The target is a bacterial DUF1330 domain-containing protein.

Target sequence: MKAYVIGLIDVQDPDAYVKYAQNAPVTIAQYGGRYVIRNGAKHELEGPPPGERWVVLEFPSVEQAKRWFDSEEYQAIRPIRTNASTGKLFIIEGYDPPAA

Starting minibinder sequence: SKEEFYTEYIALVVQLMSRYPEEEAEKIAKKKAKKLKGLSEEELEKLGEKALKGLDEGKKDKYKKNIDILIKAALKQ

In silico complex, binder last:
């Protein structure tokens, strides 16, 4: 079951944040992940969408997403993000619908 | 890529600017424009349009105004 790391991020320090953003993709790829949304434009349907910057990472499993988050590679750059921004990160399990 | 870097930077700066009244946003633009030094007007306009496409539709008028402020500040560098 694929897993999705959701980041809802408000950036206060763009200069610092771009350094994180340059280095984060290689850490994600090392654990089998990839960006599926990277600050994509939001289009309102019913009420204002929450947050400003959304990122969505796809991983092969919750376990791989957790290995990435807890990794030495990611934890080395995580403070750059947390010092430059506020927000939430969490994992949502994917949905694999039954075959039609 | 260098284009992805600048597009992301401009988007982040404009989102930051949009949290403040225009006077403060102009001060932010002057500081943040230093990273855009040396880009031509054509390059800045292309990057600004690309950054705008990635920003929320409901705020695009405010973002476009702030992109223009940032570009003006960058051209004065």
């Amino acid at each position: 079951m694929k897993a999705y790391v959701i980041g809802l991020i408000d950036v206060q320090d763009p200069d610092a944040y771009v350094k994180y953003a340059q280095n984060a993709p290689v850490t994600i790829a090392q654990y089998g992940g990839r960006y599926v949304i990277r600050n994509g434009a939001k289009h309102e349907l019913e009420g204002p969408p929450p947050g400003e910057r959304w990122v969505v990472l796809e991983f092969p499993s919750v376990e791989q997403a957790k290995r990435w988050f807890d990794s030495e590679e990611y934890q080395a750059i995580r403070p750059i993000r947390t010092n430059a921004s506020t927000g939430k990160l969490f994992i949502i399990e994917g949905y694999d619908p039954p075959a039609a | 890529s260098k284009e992805e870097f600048y597009t992301e930077y401009i988007a982040l700066v404009v989102q930051l600017m949009s949290r403040y009244p225009e006077e403060e946003a102009e001060k932010i633009a002057k500081k943040k424009a230093k990273k855009l030094k040396g880009l031509s007007e054509e390059e800045l306009e292309k990057l600004g349009e690309k950054a705008l496409k990635g920003l929320d539709e409901g705020k695009k008028d405010k973002y476009k105004k702030n992109i223009d402020i940032l570009i003006k500040a960058a051209l004065k560098q």

Every structure and effect described here is a computational prediction, not a measurement.

## Candidate 1

Problem: What happens when the binder's first helix takes tyrosine in place of Phe5, phenylalanine in place of Leu12, tyrosine in place of Gln15 and valine in place of Leu16?

Solution: The modelled interaction gets much weaker, so the starting design remains the running best. Originally, Phe5 rests against target Val18 and Gln22, Leu12 against Val11, Pro14 and Tyr17, and Leu16 against Gln12 and Pro14. The candidate cannot be placed reliably. Its added rings may crowd this patch, but no single substitution can be blamed.

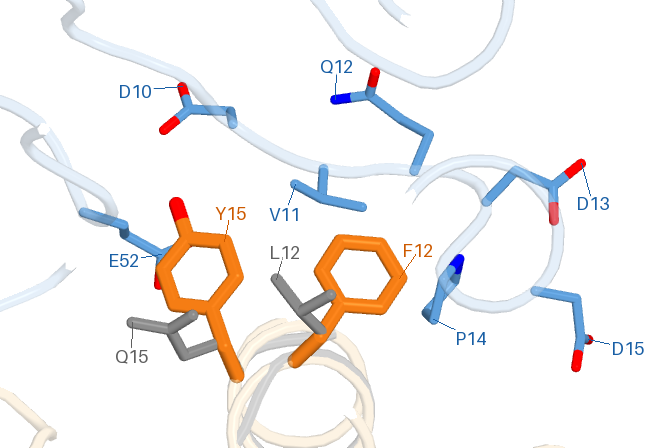
Phenylalanine in place of Leu12 and tyrosine in place of Gln15, overlaid on the earlier pose near target Val11, Pro14 and Glu52, with old side chains gray, new ones orange and target residues blue. Here and below, any dashes link polar atoms that lie close in one sampled model; a bond that most other predictions lack is treated as absent in the text.

## Candidate 2

Problem: What does alanine in place of Gln15 do in the binder's first helix?

Solution: Predicted binding is about the same, and the substitution is not kept. Glutamine only grazes target Asn39, Glu52 and Arg53, whereas alanine settles against Glu52. Binder Lys59 takes over from Arg19 as the salt-bridge partner of Glu52, and Leu12 reaches target Val18. These shifts appear to balance out.

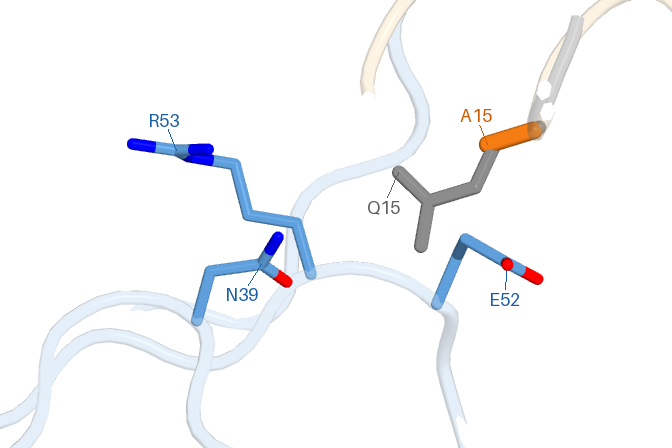
Alanine in place of Gln15, beside target Asn39, Glu52 and Arg53.

## Candidate 3

Problem: How does the binder fare with phenylalanine in place of Gly54, in its third helix?

Solution: It is expected to be a far weaker binder, and glycine stays. The backbone of Gly54 hydrogen-bonds to that of target Ala41, while the candidate has no dependable bound arrangement. So close an approach between backbones may leave no room for a ring.

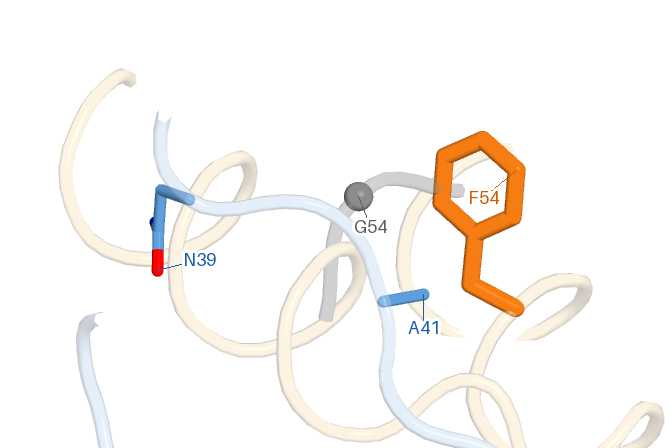
Phenylalanine in place of Gly54, overlaid on the earlier pose near target Asn39 and Ala41.

## Candidate 4

Problem: What follows from phenylalanine in place of Tyr63, in the binder's fourth helix?

Solution: The modelled interaction is essentially unchanged, and the running best stands. Tyrosine just brushes target Glu52, and phenylalanine, lacking the hydroxyl, makes no lasting contact. That light touch seems to contribute little here.

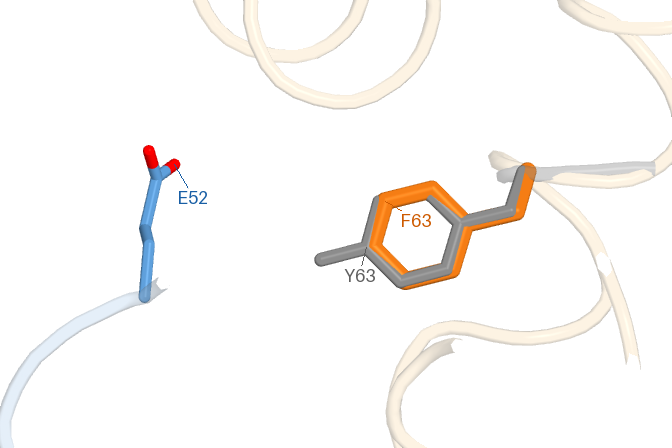
Phenylalanine in place of Tyr63, near target Glu52.

## Candidate 5

Problem: Suppose the binder has leucine in place of Arg19, lysine in place of Gly54 and isoleucine in place of Tyr63, all in helices, plus aspartate in place of Glu57 in a loop. What results?

Solution: The modelled interaction gets weaker, and all four are dropped. In the running best, Arg19 engages target Asp10, Val11 and Glu52, while Gly54 and Glu57 form backbone hydrogen bonds with target Ala41 and Lys42, respectively. Leucine cannot reproduce arginine's polar bonds, and lysine may crowd the backbone pairing. The candidate's placement is uncertain, however, and the cause remains open.

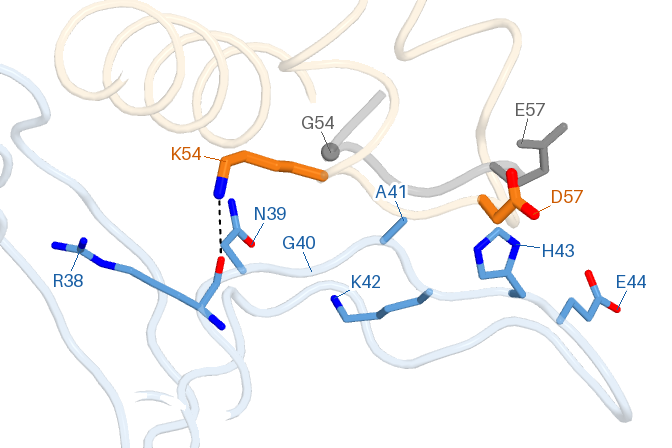
Lysine in place of Gly54 and aspartate in place of Glu57, alongside target Arg38 through Glu44.

## Candidate 6

Problem: What is the effect of tyrosine in place of Lys32, in the binder's second helix?

Solution: The modelled interaction gets much stronger, and this becomes the running best. Lysine forms a salt bridge with target Asp15. Tyrosine instead lies against Pro14 and Asp15 and hydrogen-bonds to Asp13. Aromatic rings pair well with proline, and that packing, together with the new hydrogen bond, probably outweighs the lost charge pair.

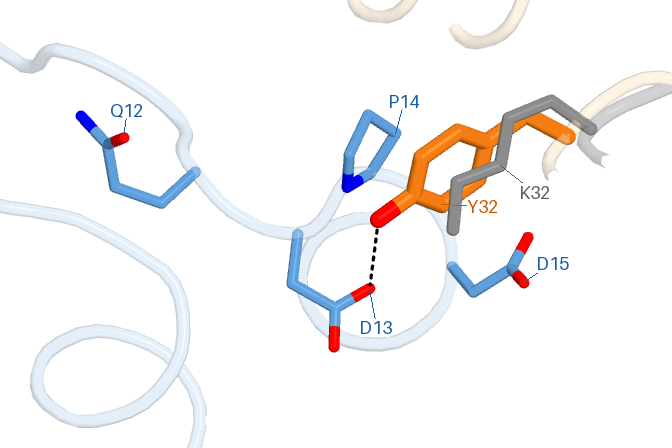
Tyrosine in place of Lys32, with target Asp13, Pro14 and Asp15.

## Candidate 7

Problem: How does asparagine in place of Glu8, in the first helix, affect the binder?

Solution: Expected binding holds roughly level, so glutamate is retained. Its salt bridges to target Arg38 and Arg53 give way to a hydrogen bond with Arg53. A neutral polar group apparently serves about as well as a negative charge at this position.

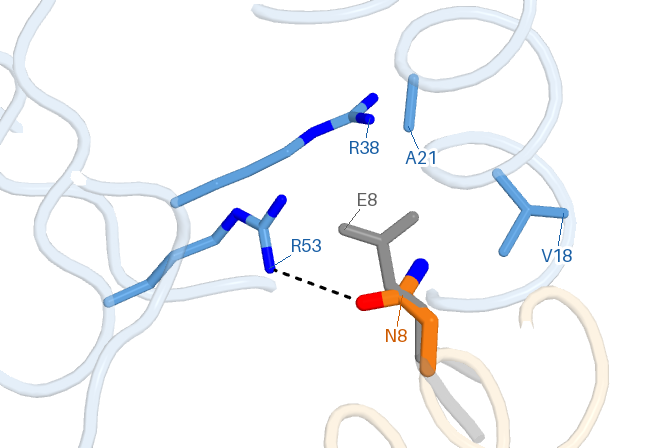
Asparagine in place of Glu8, near target Arg38 and Arg53.

## Candidate 8

Problem: The binder's first helix receives leucine in place of Ala11, serine in place of Leu12, valine in place of Gln15 and proline in place of Leu16. How does it compare?

Solution: This is expected to be a much weaker binder and is set aside. Ser12 still meets target Pro14 but loses Val11 and Tyr17, and Pro16 gives up Gln12 and Pro14, only skimming Val11. The bonds from binder Glu8 to target Arg38 and from Tyr32 to Asp13 also disappear, although Val15 now meets target Glu52. Lost nonpolar packing and proline's tendency to disrupt helices are plausible causes that cannot be separated here.

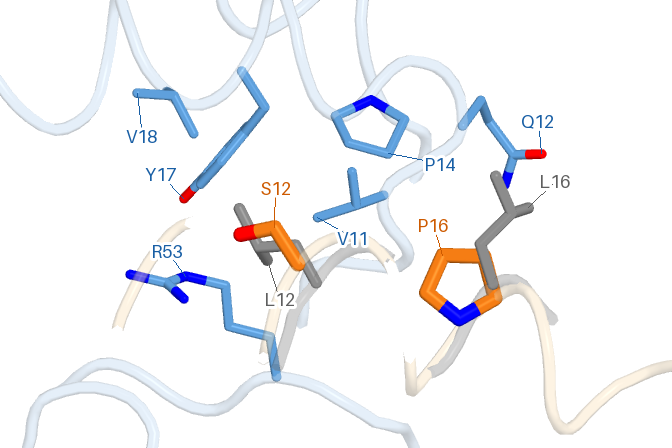
Serine in place of Leu12 and proline in place of Leu16, facing target Val11, Gln12, Pro14 and Tyr17.

## Candidate 9

Problem: What comes of valine in place of Tyr32, in the binder's second helix?

Solution: The modelled interaction weakens, and tyrosine stays. Valine makes none of tyrosine's contacts with target Asp13, Pro14 and Asp15, and binder Lys35 stops packing against Asp15. Being hydrophobic seems insufficient: the position probably needs tyrosine's reach, ring or hydroxyl.

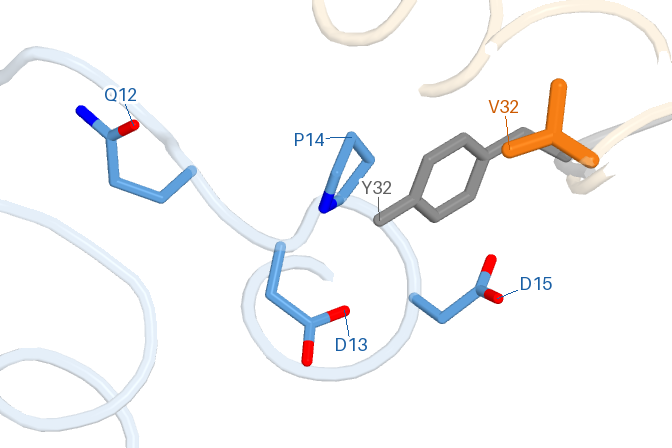
Valine in place of Tyr32, with target Asp13, Pro14 and Asp15.

## Candidate 10

Problem: In a binder loop, what does methionine in place of Leu55 do?

Solution: The candidate is expected to be a stronger binder, and methionine joins Tyr32 in the running best. Both the old and new residues make only glancing contact with target Ala41, so the contacts do not explain the gain.

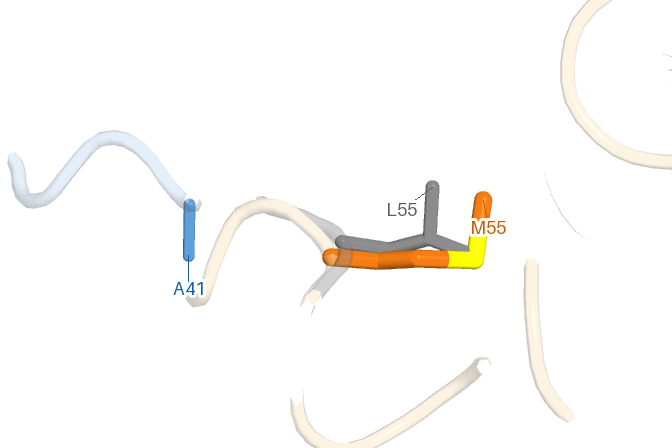
Methionine in place of Leu55, beside target Ala41.

## Candidate 11

Problem: In the same loop, what does alanine in place of Asp56 do?

Solution: The modelled interaction becomes far weaker, so aspartate is kept. Asp56 nestles against target Lys42, hydrogen-bonds to its backbone and pairs with its positive charge. With alanine, no reliable complex emerges, which suggests that the carboxylate helps anchor this loop.

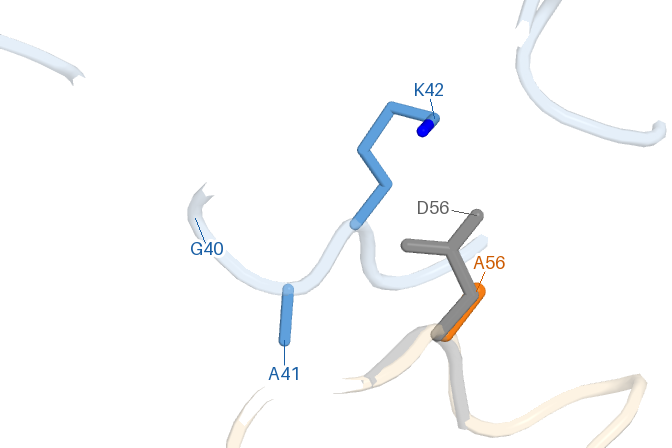
Alanine in place of Asp56, overlaid on the earlier pose near target Gly40, Ala41 and Lys42.

## Candidate 12

Problem: How does the binder respond to aspartate in place of Leu12, glutamate in place of Gln15, alanine in place of Leu16 and isoleucine in place of Tyr32, across its first two helices?

Solution: Much weaker binding is predicted, and none of these carries forward. Leu12, Leu16 and Tyr32 all press on target Pro14 in the running best, whereas the candidate's position is unresolved. Stripping that cover while adding acids near the target's own acidic residues may be responsible, though the individual effects are unknown.

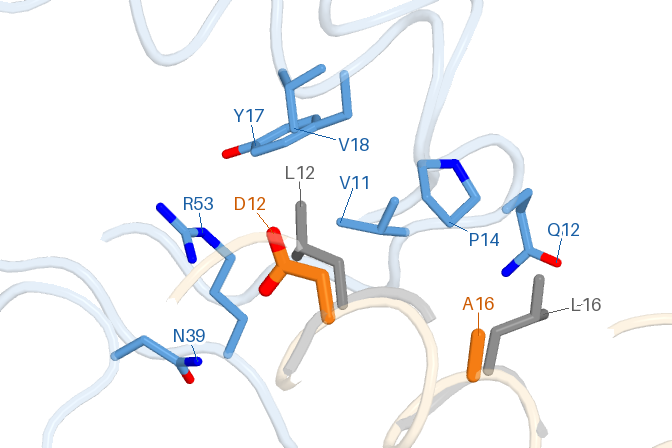
Aspartate in place of Leu12 and alanine in place of Leu16, overlaid on the earlier pose near target Val11, Gln12, Pro14 and Tyr17.

## Candidate 13

Problem: What if the binder's only substitution is aspartate in place of Leu12?

Solution: Again the modelled interaction gets much weaker, and leucine remains. Aspartate still touches target Val11 and Pro14 and gains a salt bridge to Arg53, but loses Tyr17. Moving a charge out of water into this nonpolar patch probably costs more than the bridge returns. This substitution could by itself account for the previous result.

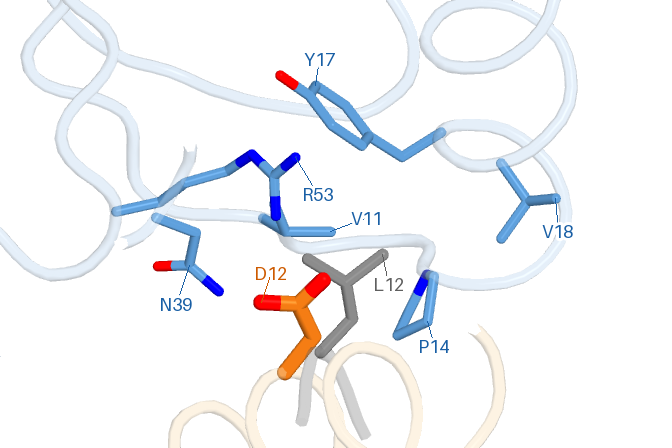
Aspartate in place of Leu12, among target Val11, Pro14, Tyr17 and Arg53.

## Candidate 14

Problem: Take glutamate in place of Lys2, valine in place of Ala11 and alanine in place of Gln15 in the binder's first helix, with leucine in place of Lys50 in its third. What is the outcome?

Solution: The modelled interaction gets stronger, and all four enter the running best. Positions 2 and 50 have no persistent target contact before or after, while Val11 and Ala15 merely graze target Asn39 and Glu52, respectively. Salt bridges form from binder Lys35 to target Asp15 and from Lys59 to Glu52. Meanwhile, binder Tyr9 loses its hydrogen bond to Asp15, and Arg19 its bonds to target Val11 and Glu52. This exchange does not clearly explain the gain, and Ala15 alone made little difference earlier, so the credit belongs to the set.

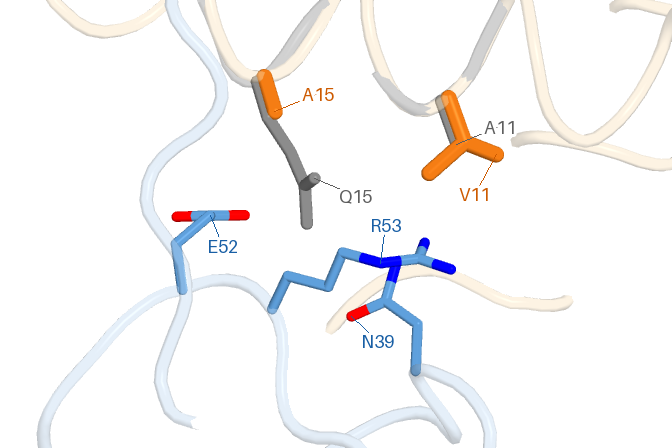
Alanine in place of Gln15 and valine in place of Ala11, near target Asn39, Glu52 and Arg53.

## Candidate 15

Problem: How does tyrosine in place of Leu12 play out in the binder's first helix?

Solution: A weaker binder is expected, and the running best is unchanged. Tyrosine keeps leucine's contacts with target Val11, Pro14 and Tyr17 and adds Val18 and Arg53, while binder Tyr9 and Arg19 regain their hydrogen bonds. However, Glu8 loses its salt bridge to target Arg53, and Tyr32 its hydrogen bond to Asp13. The larger ring may unsettle its neighbours, touching more of the target without fitting it better.

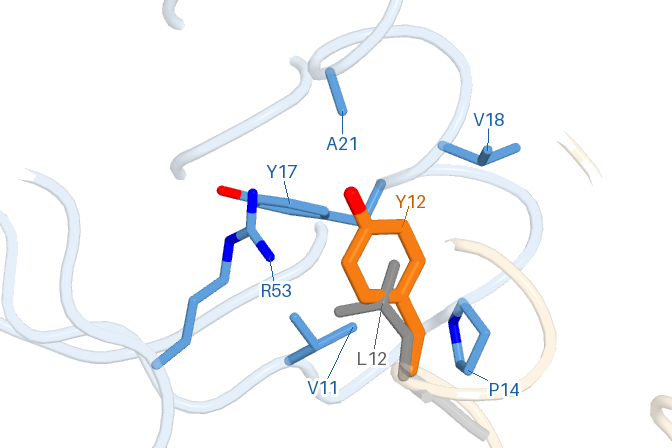
Tyrosine in place of Leu12, among target Val11, Pro14, Tyr17, Val18 and Arg53.

## Candidate 16

Problem: One turn along that helix, what happens with phenylalanine in place of Leu16?

Solution: The modelled interaction gets weaker, so leucine is retained. Either side chain lies against target Gln12 and Pro14. With the ring present, binder Leu12 reaches target Val18 and Arg19 bonds to the backbone of target Val11, but Tyr9 loses contact with Pro14. The extra bulk may disturb the packing around that proline.

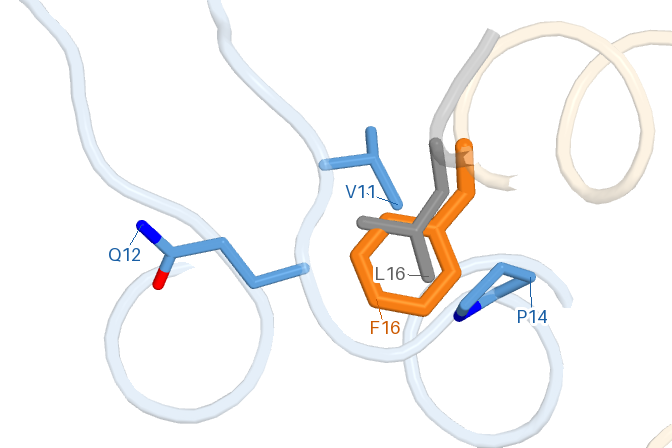
Phenylalanine in place of Leu16, beside target Val11, Gln12 and Pro14.

## The final design

The overall best is candidate 14, expected to be a much stronger binder than the starting design. It carries Glu2, Val11, Ala15, Tyr32, Leu50 and Met55.

Final sequence: SEEEFYTEYIVLVVALMSRYPEEEAEKIAKKYAKKLKGLSEEELEKLGELALKGMDEGKKDKYKKNIDILIKAALKQ

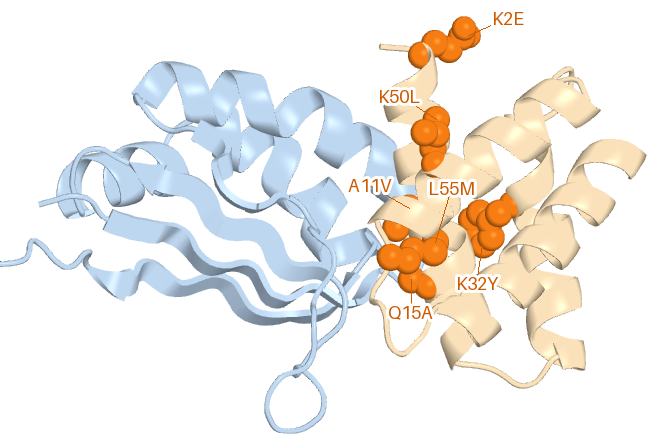
The whole final complex, with the target pale blue, the binder pale orange and side chains that differ from the start as orange spheres.

The predictions favor a closely fitted nonpolar and aromatic surface around target Pro14, supplied by binder Tyr9, Leu12, Val13, Leu16 and Tyr32, with Phe5 extending it to target Val18 and Gln22. Leucine is preferred over aspartate or tyrosine at position 12, and over phenylalanine at 16. At 32, tyrosine, which can both pack and hydrogen-bond, does better than lysine or valine.

Around that core, the predictions favor aspartate at binder position 56, facing target Lys42, along with glycine at 54 and methionine at 55. Binder Lys35 pairs with target Asp15, and Lys59 and Tyr63 meet target Glu52. Position 8, beside the target's arginines, accepts glutamate or asparagine. The changes to avoid, by these predictions, are a negative charge at 12, bulky rings at 12, 16 or 54, a short side chain at 32 and removal of the carboxylate at 56.